# A nanobody against an Ig-like domain-containing protein: substitutions across the interface

## The chemical problem

The target is an Ig-like domain-containing protein from Papilionoidea, and the sequence used may be only one of its domains. The binder is a nanobody. Both chains are numbered sequentially as shown.

Target: MRLNKPQIRIVTSAITGHGTFNKHLFTIGVTDSPLCRACMGEEETAAHVLLKCPEVATYRAKHLGTPGSLSEVACNIKGLLSFFGEISWLE

Starting binder: QVQLVESGGGLVQAGGSLRLSCAASGSSISYYNTGWYRQAPGKQRDFLAVIYDYGGIRYADSVKGRFTISRDNAKNTAYLQMNSLKVEDTAVYYCAAAAIRGYDGPYWGQGTQVTVSS

Folding the sequences together gives this model.
């Protein structure tokens, strides 16, 4: 499987809950707010974005279906990359 | 990038009303999701309401029915109408703007004080 560095970063972040999500970045002092950039009303965690956030729900359904857990998402790396690519988080 | 300035805070009696404004400059507010938040001394910043770029609106349960968010694109300003104010609503009120695409924001205003007296 061939992933570039941004793709590895976001996949690792989604699986571990570290890296690109604002709750983690806030906890380690990198950003001033844990706020989800999509819904602007909840903390931005991997679980929130990939399983629960209503403002990305259409994109989630299109690329990931209806995952019930992060374990299900981890089994679908291609869908995960497509999801984040569409919302422009693969920078 | 967008700059935000809140205004309209002040002292008001319980049961009263205030309208807060969040004036945007540097970019059109219509490109952003715009939210209102508040922070009382010693507490974390709480979500109150958001108006999305497509026009959808969401409220925190604690203020639903009392607060109304709106946006006037011609004035490049978002508003928070606050009715039936309670002493517990006393806080600094902030607006924020972010766009999901292009990784733009969030941008925060400096806040406006609202004090509700009994």
């Amino acid at each position: 499987m061939r992933l570039n560095k941004p793709q590895i970063r976001i996949v690792t972040s989604a699986i571990t809950g570290h890296g690109t999500f604002n709750k983690h970045l806030f906890t380690i002092g990198v950003t001033d707010s844990p706020l989800c950039r999509a819904c602007m009303g909840e903390e931005e965690t991997a679980a929130h974005v990939l399983l629960k956030c209503p403002e990305v729900a259409t994109y989630r359904a299109k690329h990931l279906g209806t995952p019930g857990s992060l374990s299900e998402v981890a089994c679908n790396i291609k869908g995960l990359l497509s999801f984040f690519g569409e919302i422009s988080w693969l920078e | 990038q967008v700059q935000l300035v809140e205004s309209g805070g002040g002292l008001v009696q319980a049961g009263g009303s205030l309208r807060l404004s969040c004036a945007a400059s540097g970019s059109s507010i219509s490109y952003y999701n715009t939210g209102w938040y508040r922070q009382a001394p010693g507490k974390q910043r709480d979500f109150l309401a958001v108006i999305y770029d497509y026009g959808g609106i969401r409220y925190a349960d604690s203020v639903k029915g009392r607060f109304t968010i709106s946006r006037d694109n011609a004035k490049n300003t978002a508003y928070l109408q606050m009715n039936s104010l309670k002493v517990e609503d006393t806080a600094v009120y902030y607006c924020a703007a972010a766009a999901i695409r292009g990784y733009d924001g969030p941008y925060w205003g400096q806040g406006t004080q609202v004090t509700v007296s009994s």

The site mixes several kinds of chemistry. The target loop from S33 to E42 offers greasy side chains (L35, M40), a positive charge (R37) and exposed backbone. Beside it lie E55, V56 and Y59, and the chain end from E86 to E91 adds I87, W89 and more acid. A binder must cover the greasy patches while satisfying the polar groups between them.

The starting nanobody meets this loop with N33, which hydrogen-bonds to the backbone of A38, and with Y52, which does the same at C39. Framework residues Y37, F47 and W108 pack around L35 and M40, and the third binding loop (CDR3) reaches the chain end. All structures here, and every gain, loss or tie in binding, are computed estimates rather than measurements.

## Y54->F/G102->N

In the binder's second binding loop (CDR2), Y54 packs on target E55 and hydrogen-bonds to it. G102, in CDR3, only grazes S88. This mutant replaces them with phenylalanine and asparagine.

Carrying Y54->F/G102->N, the binder is probably weaker than the parent, which stays in place. The model finds no placement of either new side chain that it trusts. Phenylalanine keeps the ring but lacks the hydroxyl, so a lost hydrogen bond to E55 may contribute.

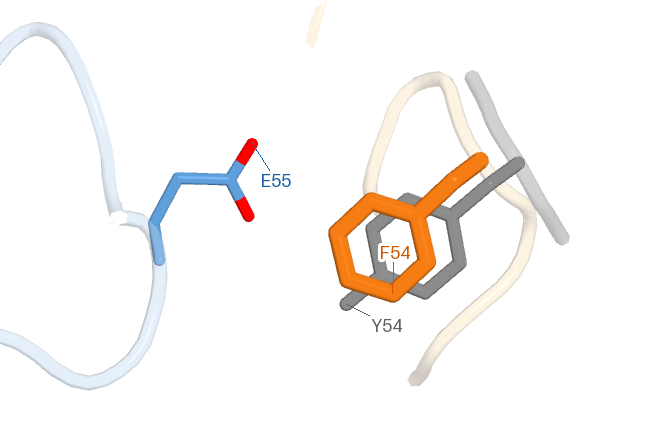
Close-up of Y54->F beside target E55, with the old side chain gray, the new one orange and the target blue. Throughout, dashed lines are the polar contacts of just the one model drawn; the description keeps to bonds found in a majority of the models.

## Y54->P/G102->T

The same two binder positions change again, Y54 with its contacts to E55 and G102 with its light touch on S88. They become proline and threonine.

If the binder undergoes Y54->P/G102->T, its complex with the target is predicted to form less readily, and the parent is kept. Neither new residue is placed reliably. Proline has neither the aromatic ring nor the hydroxyl that tyrosine offers E55, a plausible part of the loss.

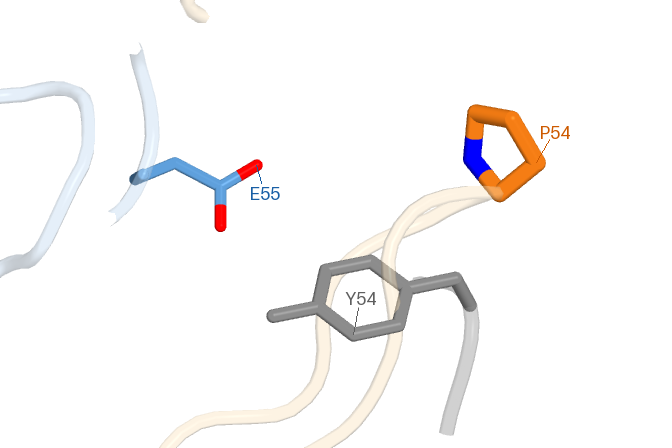
Close-up of Y54->P beside target E55.

## I100->V/R101->L

At the tip of CDR3, I100 packs on target A38 and I87, while the side chain of R101 hydrogen-bonds to the backbone of E86. The substitutions are valine and leucine.

As a variant of the parent, I100->V/R101->L is a weaker predicted binder of the target, and it is set aside. The new contacts cannot be read with confidence. Leucine has no polar group to replace arginine's hydrogen bond, which may matter here.

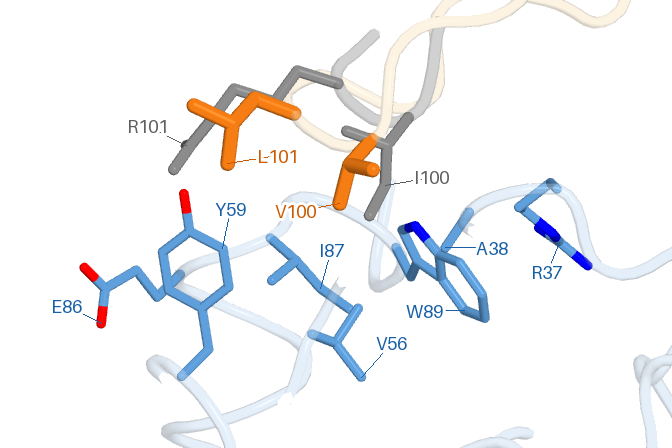
Close-up of I100->V/R101->L with target R37, A38, V56, Y59, E86, I87 and W89.

## A99->M/Y103->A

A99 in CDR3 has no steady contact with the target. Y103, further along the loop, packs on R37 and E91. Here the small residue becomes methionine and the large one alanine.

The model estimates that A99->M/Y103->A boosts binding. Both substitutions are carried forward, and this mutant becomes the parent. M99 and A103 each make only slight contact with R37, so the direct contacts do not explain the gain.

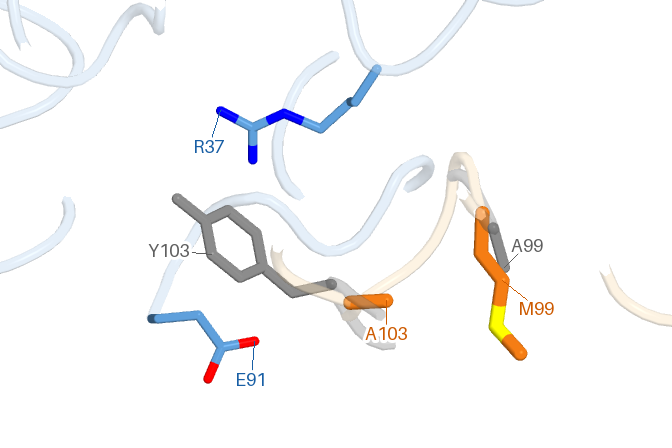
Close-up of A99->M/Y103->A with target R37 and E91.

## M99->A/A103->P

The next mutant returns position 99 to alanine and places proline at 103. In the parent, M99 and A103 both touch R37 only lightly.

Against the parent, the M99->A/A103->P variant is predicted to lose on affinity, so M99 and A103 remain. Yet its contacts look richer: P103 packs on E91 and makes a backbone hydrogen bond to R37, and I100 now packs on V56. A99 still grazes R37. The listed contacts therefore leave the loss unexplained.

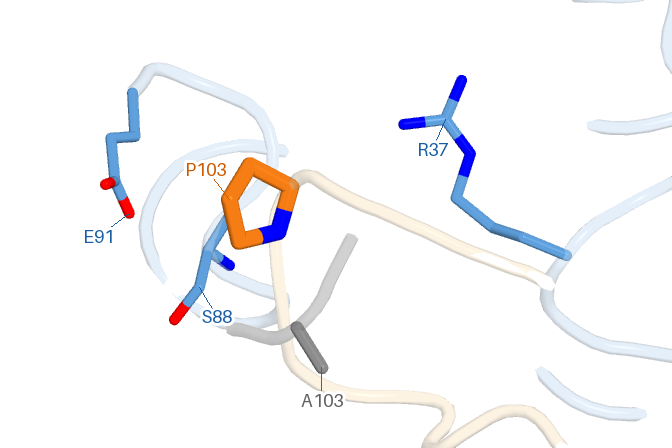
Close-up of A103->P with target R37, S88 and E91, the old binder laid onto the new pose.

## Y52->W/A98->V/R101->M

Y52 hydrogen-bonds to the backbone of C39 and packs on C39 and E55. In CDR3, A98 packs on R37 and M40, while R101 hydrogen-bonds to the backbone of E86 and packs on I87. All three residues change, to tryptophan, valine and methionine.

In simulations of the complex, the Y52->W/A98->V/R101->M variant is predicted to bind far less favorably than the parent, which is retained. None of the new side chains has a dependable position. Methionine cannot supply arginine's hydrogen bond at E86, one possible cost among three simultaneous changes.

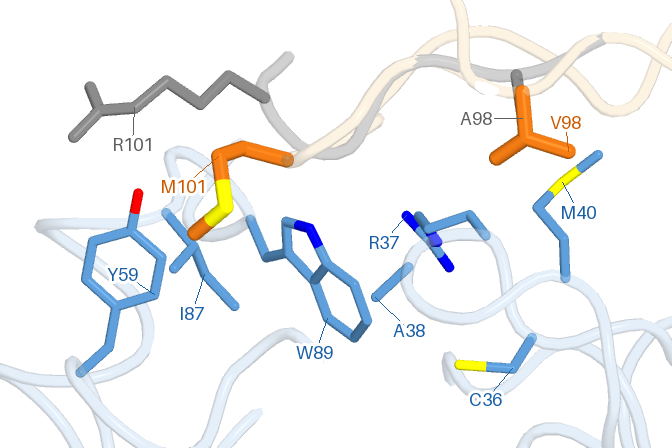
Close-up of A98->V/R101->M with target C36, R37, A38, M40, Y59, I87 and W89, the variant laid onto the earlier design's pose.

## M99->I/R101->E

M99 lightly touches R37. R101 hydrogen-bonds to the backbone of E86 and packs on I87. The substitutions are isoleucine and glutamate, the second reversing the charge.

Carrying M99->I/R101->E, the binder is probably weaker than the parent, which continues unchanged. I99 keeps the slight contact with R37, but E101 merely brushes Y59 and I87. A negative side chain near the target's acidic E86 is likely to be repelled, which fits the lost contact there.

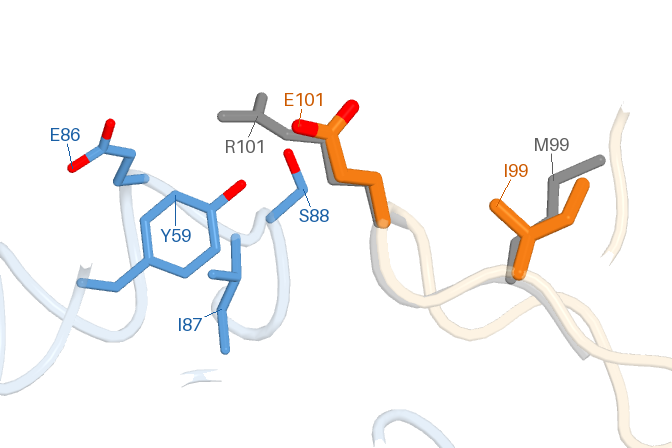
Close-up of M99->I/R101->E with target Y59, E86, I87 and S88.

## I100->Y/R101->V/P106->V

I100 packs on A38 and forms a backbone hydrogen bond to W89. R101 holds the backbone of E86 and packs on I87, and P106, near the end of CDR3, skims N22 and L35. This mutant carries tyrosine, valine and valine.

If the binder undergoes I100->Y/R101->V/P106->V, its complex is predicted to form much less readily, and the parent stands. The model commits to no clear pose for the three residues. Valine's short, nonpolar side chain cannot replace arginine's hydrogen bond, though the three effects remain entangled.

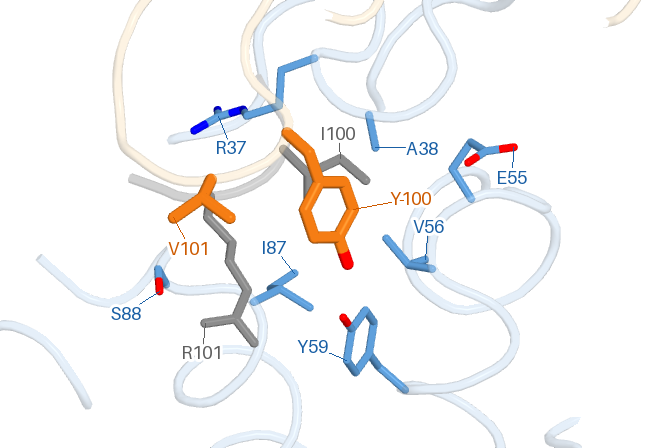
Close-up of I100->Y/R101->V with target R37, A38, E55, V56, Y59, I87 and S88.

## N33->F/A96->M

N33, in the first binding loop (CDR1), hydrogen-bonds to the backbone of A38. A96, at the start of CDR3, lightly touches M40. Phenylalanine and methionine take their places.

As a variant of the parent, N33->F/A96->M is a much weaker predicted binder of the target, and it is dropped. Where the new side chains sit is uncertain. Phenylalanine has no polar group to hydrogen-bond with the backbone of A38, so that lost anchor may be part of the cause.

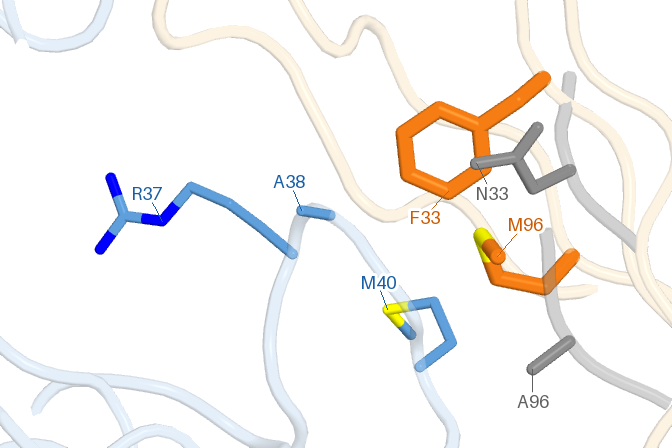
Close-up of N33->F/A96->M with target R37, A38 and M40.

## A98->G/D104->S

A98 packs on R37 and M40, and D104, later in CDR3, has no steady contact with the target. The substitutions are glycine and serine.

The model estimates that A98->G/D104->S boosts binding by a large margin. Both are carried forward into a new parent. G98 and S104 themselves touch the target only lightly, but their neighbors gain: M99 forms a backbone-to-backbone hydrogen bond with R37, and I100 packs on E55 and Y59. Glycine's small size may let the loop settle closer, although the share due to serine is unknown.

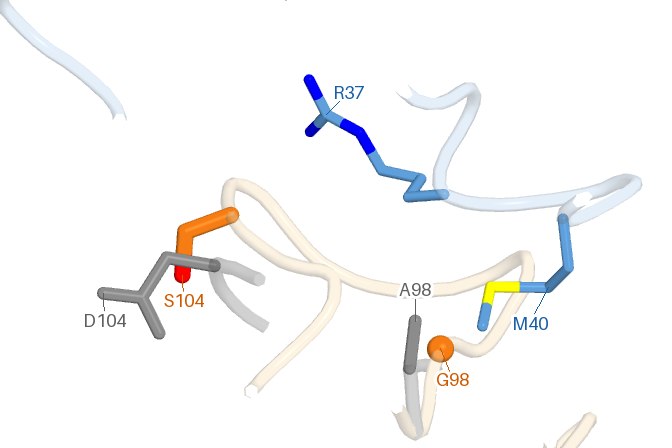
Close-up of A98->G/D104->S with target R37 and M40.

## G35->N/Y54->F/G105->P

G35 in CDR1 skims M40, Y54 hydrogen-bonds to E55, and G105 in CDR3 makes a backbone hydrogen bond to N22. They become asparagine, phenylalanine and proline.

Against the parent, the G35->N/Y54->F/G105->P variant is predicted to lose heavily on affinity, and the parent is unchanged. No trustworthy contacts emerge for the new residues. As before, phenylalanine lacks the hydroxyl that tyrosine brings to E55, but the mutant does not isolate that effect.

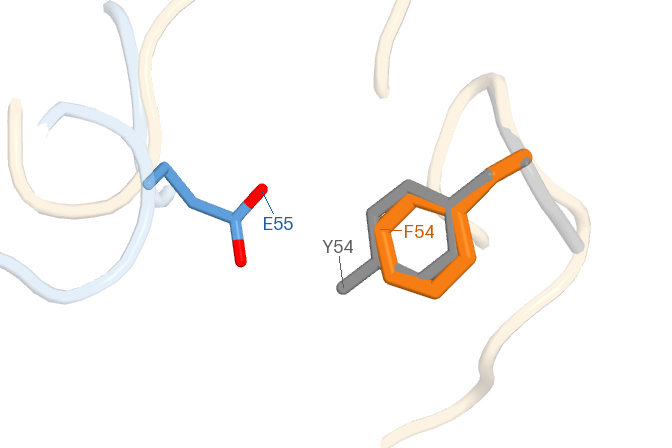
Close-up of Y54->F with target E55, the variant laid onto the earlier design's pose.

## D53->S/I100->Y/R101->Y

D53 in CDR2 has no steady target contact. I100 packs on A38, E55, Y59 and I87, with a backbone hydrogen bond to W89. R101 packs on I87, hydrogen-bonds to the backbone of E86 and forms a salt bridge with that residue. The substitutions are serine, tyrosine and tyrosine.

In simulations of the complex, the D53->S/I100->Y/R101->Y variant is predicted to bind more favorably than the parent. All three changes are carried forward, making this the new parent. Y100 packs on Y59 and I87, hydrogen-bonds to Y59 and keeps the backbone bond to W89; Y101 packs on I87 and S88 and hydrogen-bonds to S88. Elsewhere, R58 packs on G41, hydrogen-bonds to its backbone and pairs with E42. Tyrosine's mix of aromatic surface and hydroxyl plausibly suits this mixed patch, while S53 still touches nothing steadily.

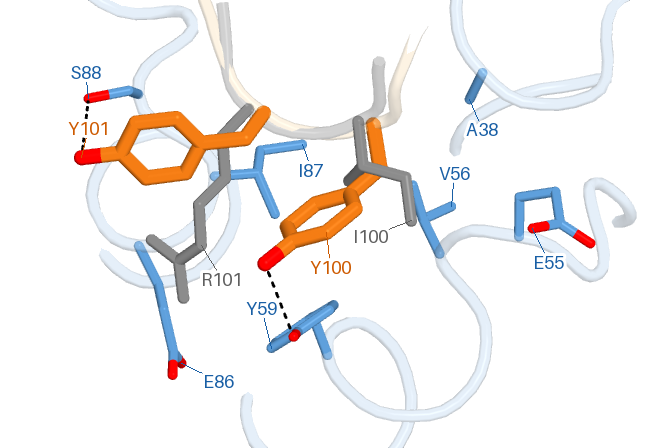
Close-up of I100->Y/R101->Y with target A38, E55, V56, Y59, E86, I87 and S88.

## Y100->N/G102->V

Y100 packs on Y59 and I87, hydrogen-bonds to Y59 and makes a backbone bond to W89. G102 forms backbone hydrogen bonds to R37, I87 and W89. Asparagine and valine replace them.

Carrying Y100->N/G102->V, the binder is probably much weaker than the parent, which is kept. N100 retains only the backbone bond to W89, and V102 grazes R37 and W89. M99 loses its bond to R37 and Y101 its contacts with S88, though F47 now packs on M40. Asparagine has no aromatic ring to cover Y59 and I87, a likely contributor.

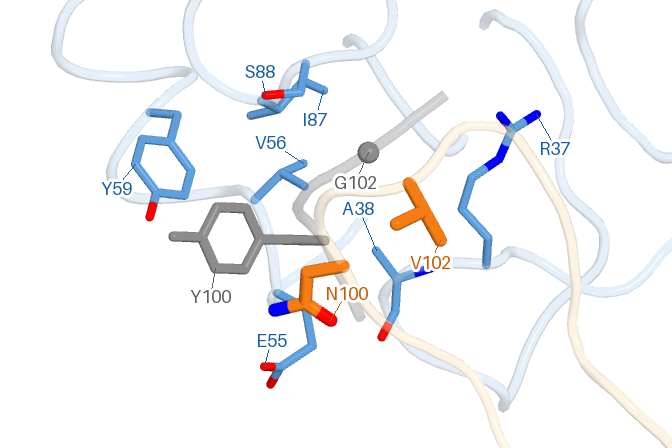
Close-up of Y100->N/G102->V with target R37, A38, E55, V56, Y59, I87 and S88.

## V50->I/Y54->F/Y100->F

V50 in CDR2 packs on M40. Y54 hydrogen-bonds to E55, and Y100 covers Y59 and I87 while hydrogen-bonding to Y59. The mutant carries isoleucine and two phenylalanines.

If the binder undergoes V50->I/Y54->F/Y100->F, its complex is predicted to form much less readily, so the parent remains. The new side chains lack a firm modelled position. Both phenylalanines keep a ring but drop a hydroxyl, which would remove the hydrogen bonds to E55 and Y59.

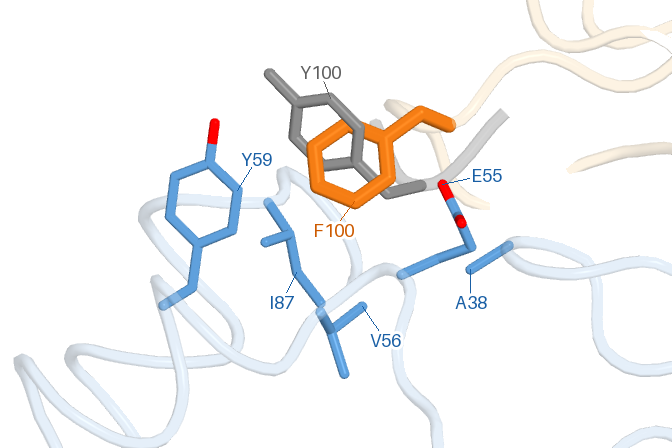
Close-up of Y100->F with target A38, E55, V56, Y59 and I87.

## Y54->S/G98->A

Y54 hydrogen-bonds to E55, and G98 lightly touches R37 and M40. Serine replaces the tyrosine, and position 98 returns to alanine.

As a variant of the parent, Y54->S/G98->A is a much weaker predicted binder of the target, and neither change is adopted. The model gives no reliable view of the new contacts. Serine has a hydroxyl but is far shorter than tyrosine, so it may not reach E55; the return to alanine may also cost something.

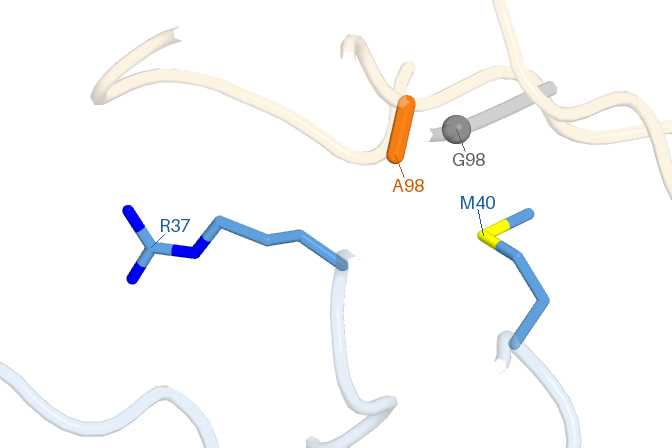
Close-up of G98->A with target R37 and M40.

## Y52->S/Y101->S/A103->L

Y52 hydrogen-bonds to the backbone of C39 and packs on C39 and E55. Y101 packs on I87 and S88 and hydrogen-bonds to S88. A103 packs on W89 and E91, with backbone hydrogen bonds to R37 and S88. They become serine, serine and leucine.

The model estimates that Y52->S/Y101->S/A103->L sharply diminishes binding, and the parent is retained. S52 has no steady contact. S101 hydrogen-bonds to S88 and the backbone of I87, while L103 keeps its packing and its bond to R37 but loses the one to S88. Y37 gains packing on M40 and Y100 on V56, yet Y54 loses E55, and F47 and R58 lose contacts at G41. Serine is probably too small to replace tyrosine's packing.

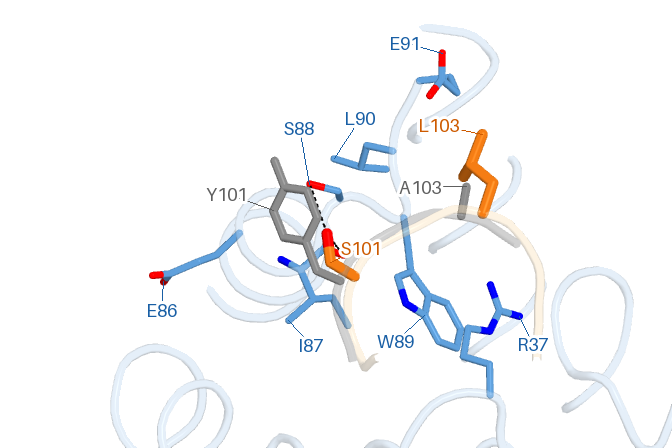
Close-up of Y101->S/A103->L with target R37, E86, I87, S88, W89, L90 and E91.

## Y101->G/A103->N

The same CDR3 stretch changes once more: Y101, with its contacts to I87 and S88, becomes glycine, and A103, with its backbone bonds to R37 and S88 and its packing on W89 and E91, becomes asparagine.

Against the parent, the Y101->G/A103->N variant is predicted to lose heavily on affinity, and the parent stands. The new contacts are not confidently resolved. Glycine has no side chain with which to cover I87 or hydrogen-bond to S88, which may explain part of the loss.

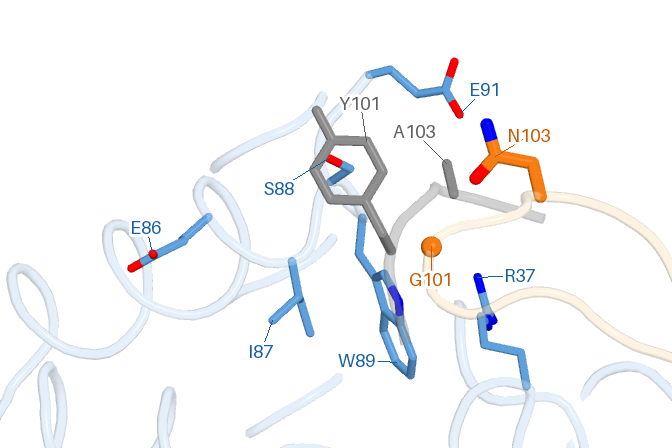
Close-up of Y101->G/A103->N with target R37, E86, I87, S88, W89 and E91.

## The best predicted design

The best design is therefore the parent that emerges from D53->S/I100->Y/R101->Y, which also carries G98, M99, A103 and S104. It is predicted to bind far better than the starting nanobody, and its modelled interface is confident.

Final binder: QVQLVESGGGLVQAGGSLRLSCAASGSSISYYNTGWYRQAPGKQRDFLAVIYSYGGIRYADSVKGRFTISRDNAKNTAYLQMNSLKVEDTAVYYCAAGMYYGASGPYWGQGTQVTVSS

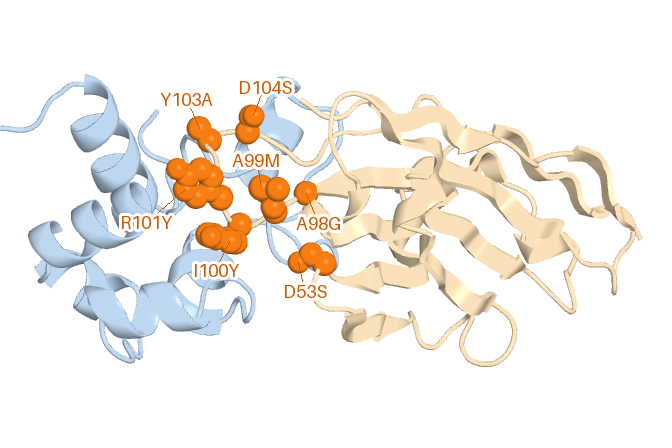
The whole final complex, target pale blue and binder pale orange, with side chains that differ from the start as orange spheres.

## What this target wants from a binder

The predictions favor a polar side chain at binder position 33, where N33 holds the backbone of A38, and tyrosines at 52 and 54, facing C39 and E55. Every replacement tried at these positions falls in a weaker mutant, though always alongside other changes. R58 complements acidic E42, and framework residues Y37, F47 and W108 cover the greasy loop.

In CDR3, the predictions favor tyrosine at 100 and 101, against Y59, I87 and S88. The context matters, since I100->Y also appears in a losing mutant with other partners. Small residues look best at 98, 102 and 103: valine at 98, anything larger than glycine at 102, and proline, leucine or asparagine at 103 all accompany losses. M99 is favored over alanine or isoleucine, for reasons the contacts leave open.

What to avoid, on this evidence, is trading away the hydroxyls that face E55 and Y59, placing a negative charge near E86, or adding bulk where CDR3 runs its backbone along the target. Because every mutant combines substitutions, these remain preferences to test one at a time.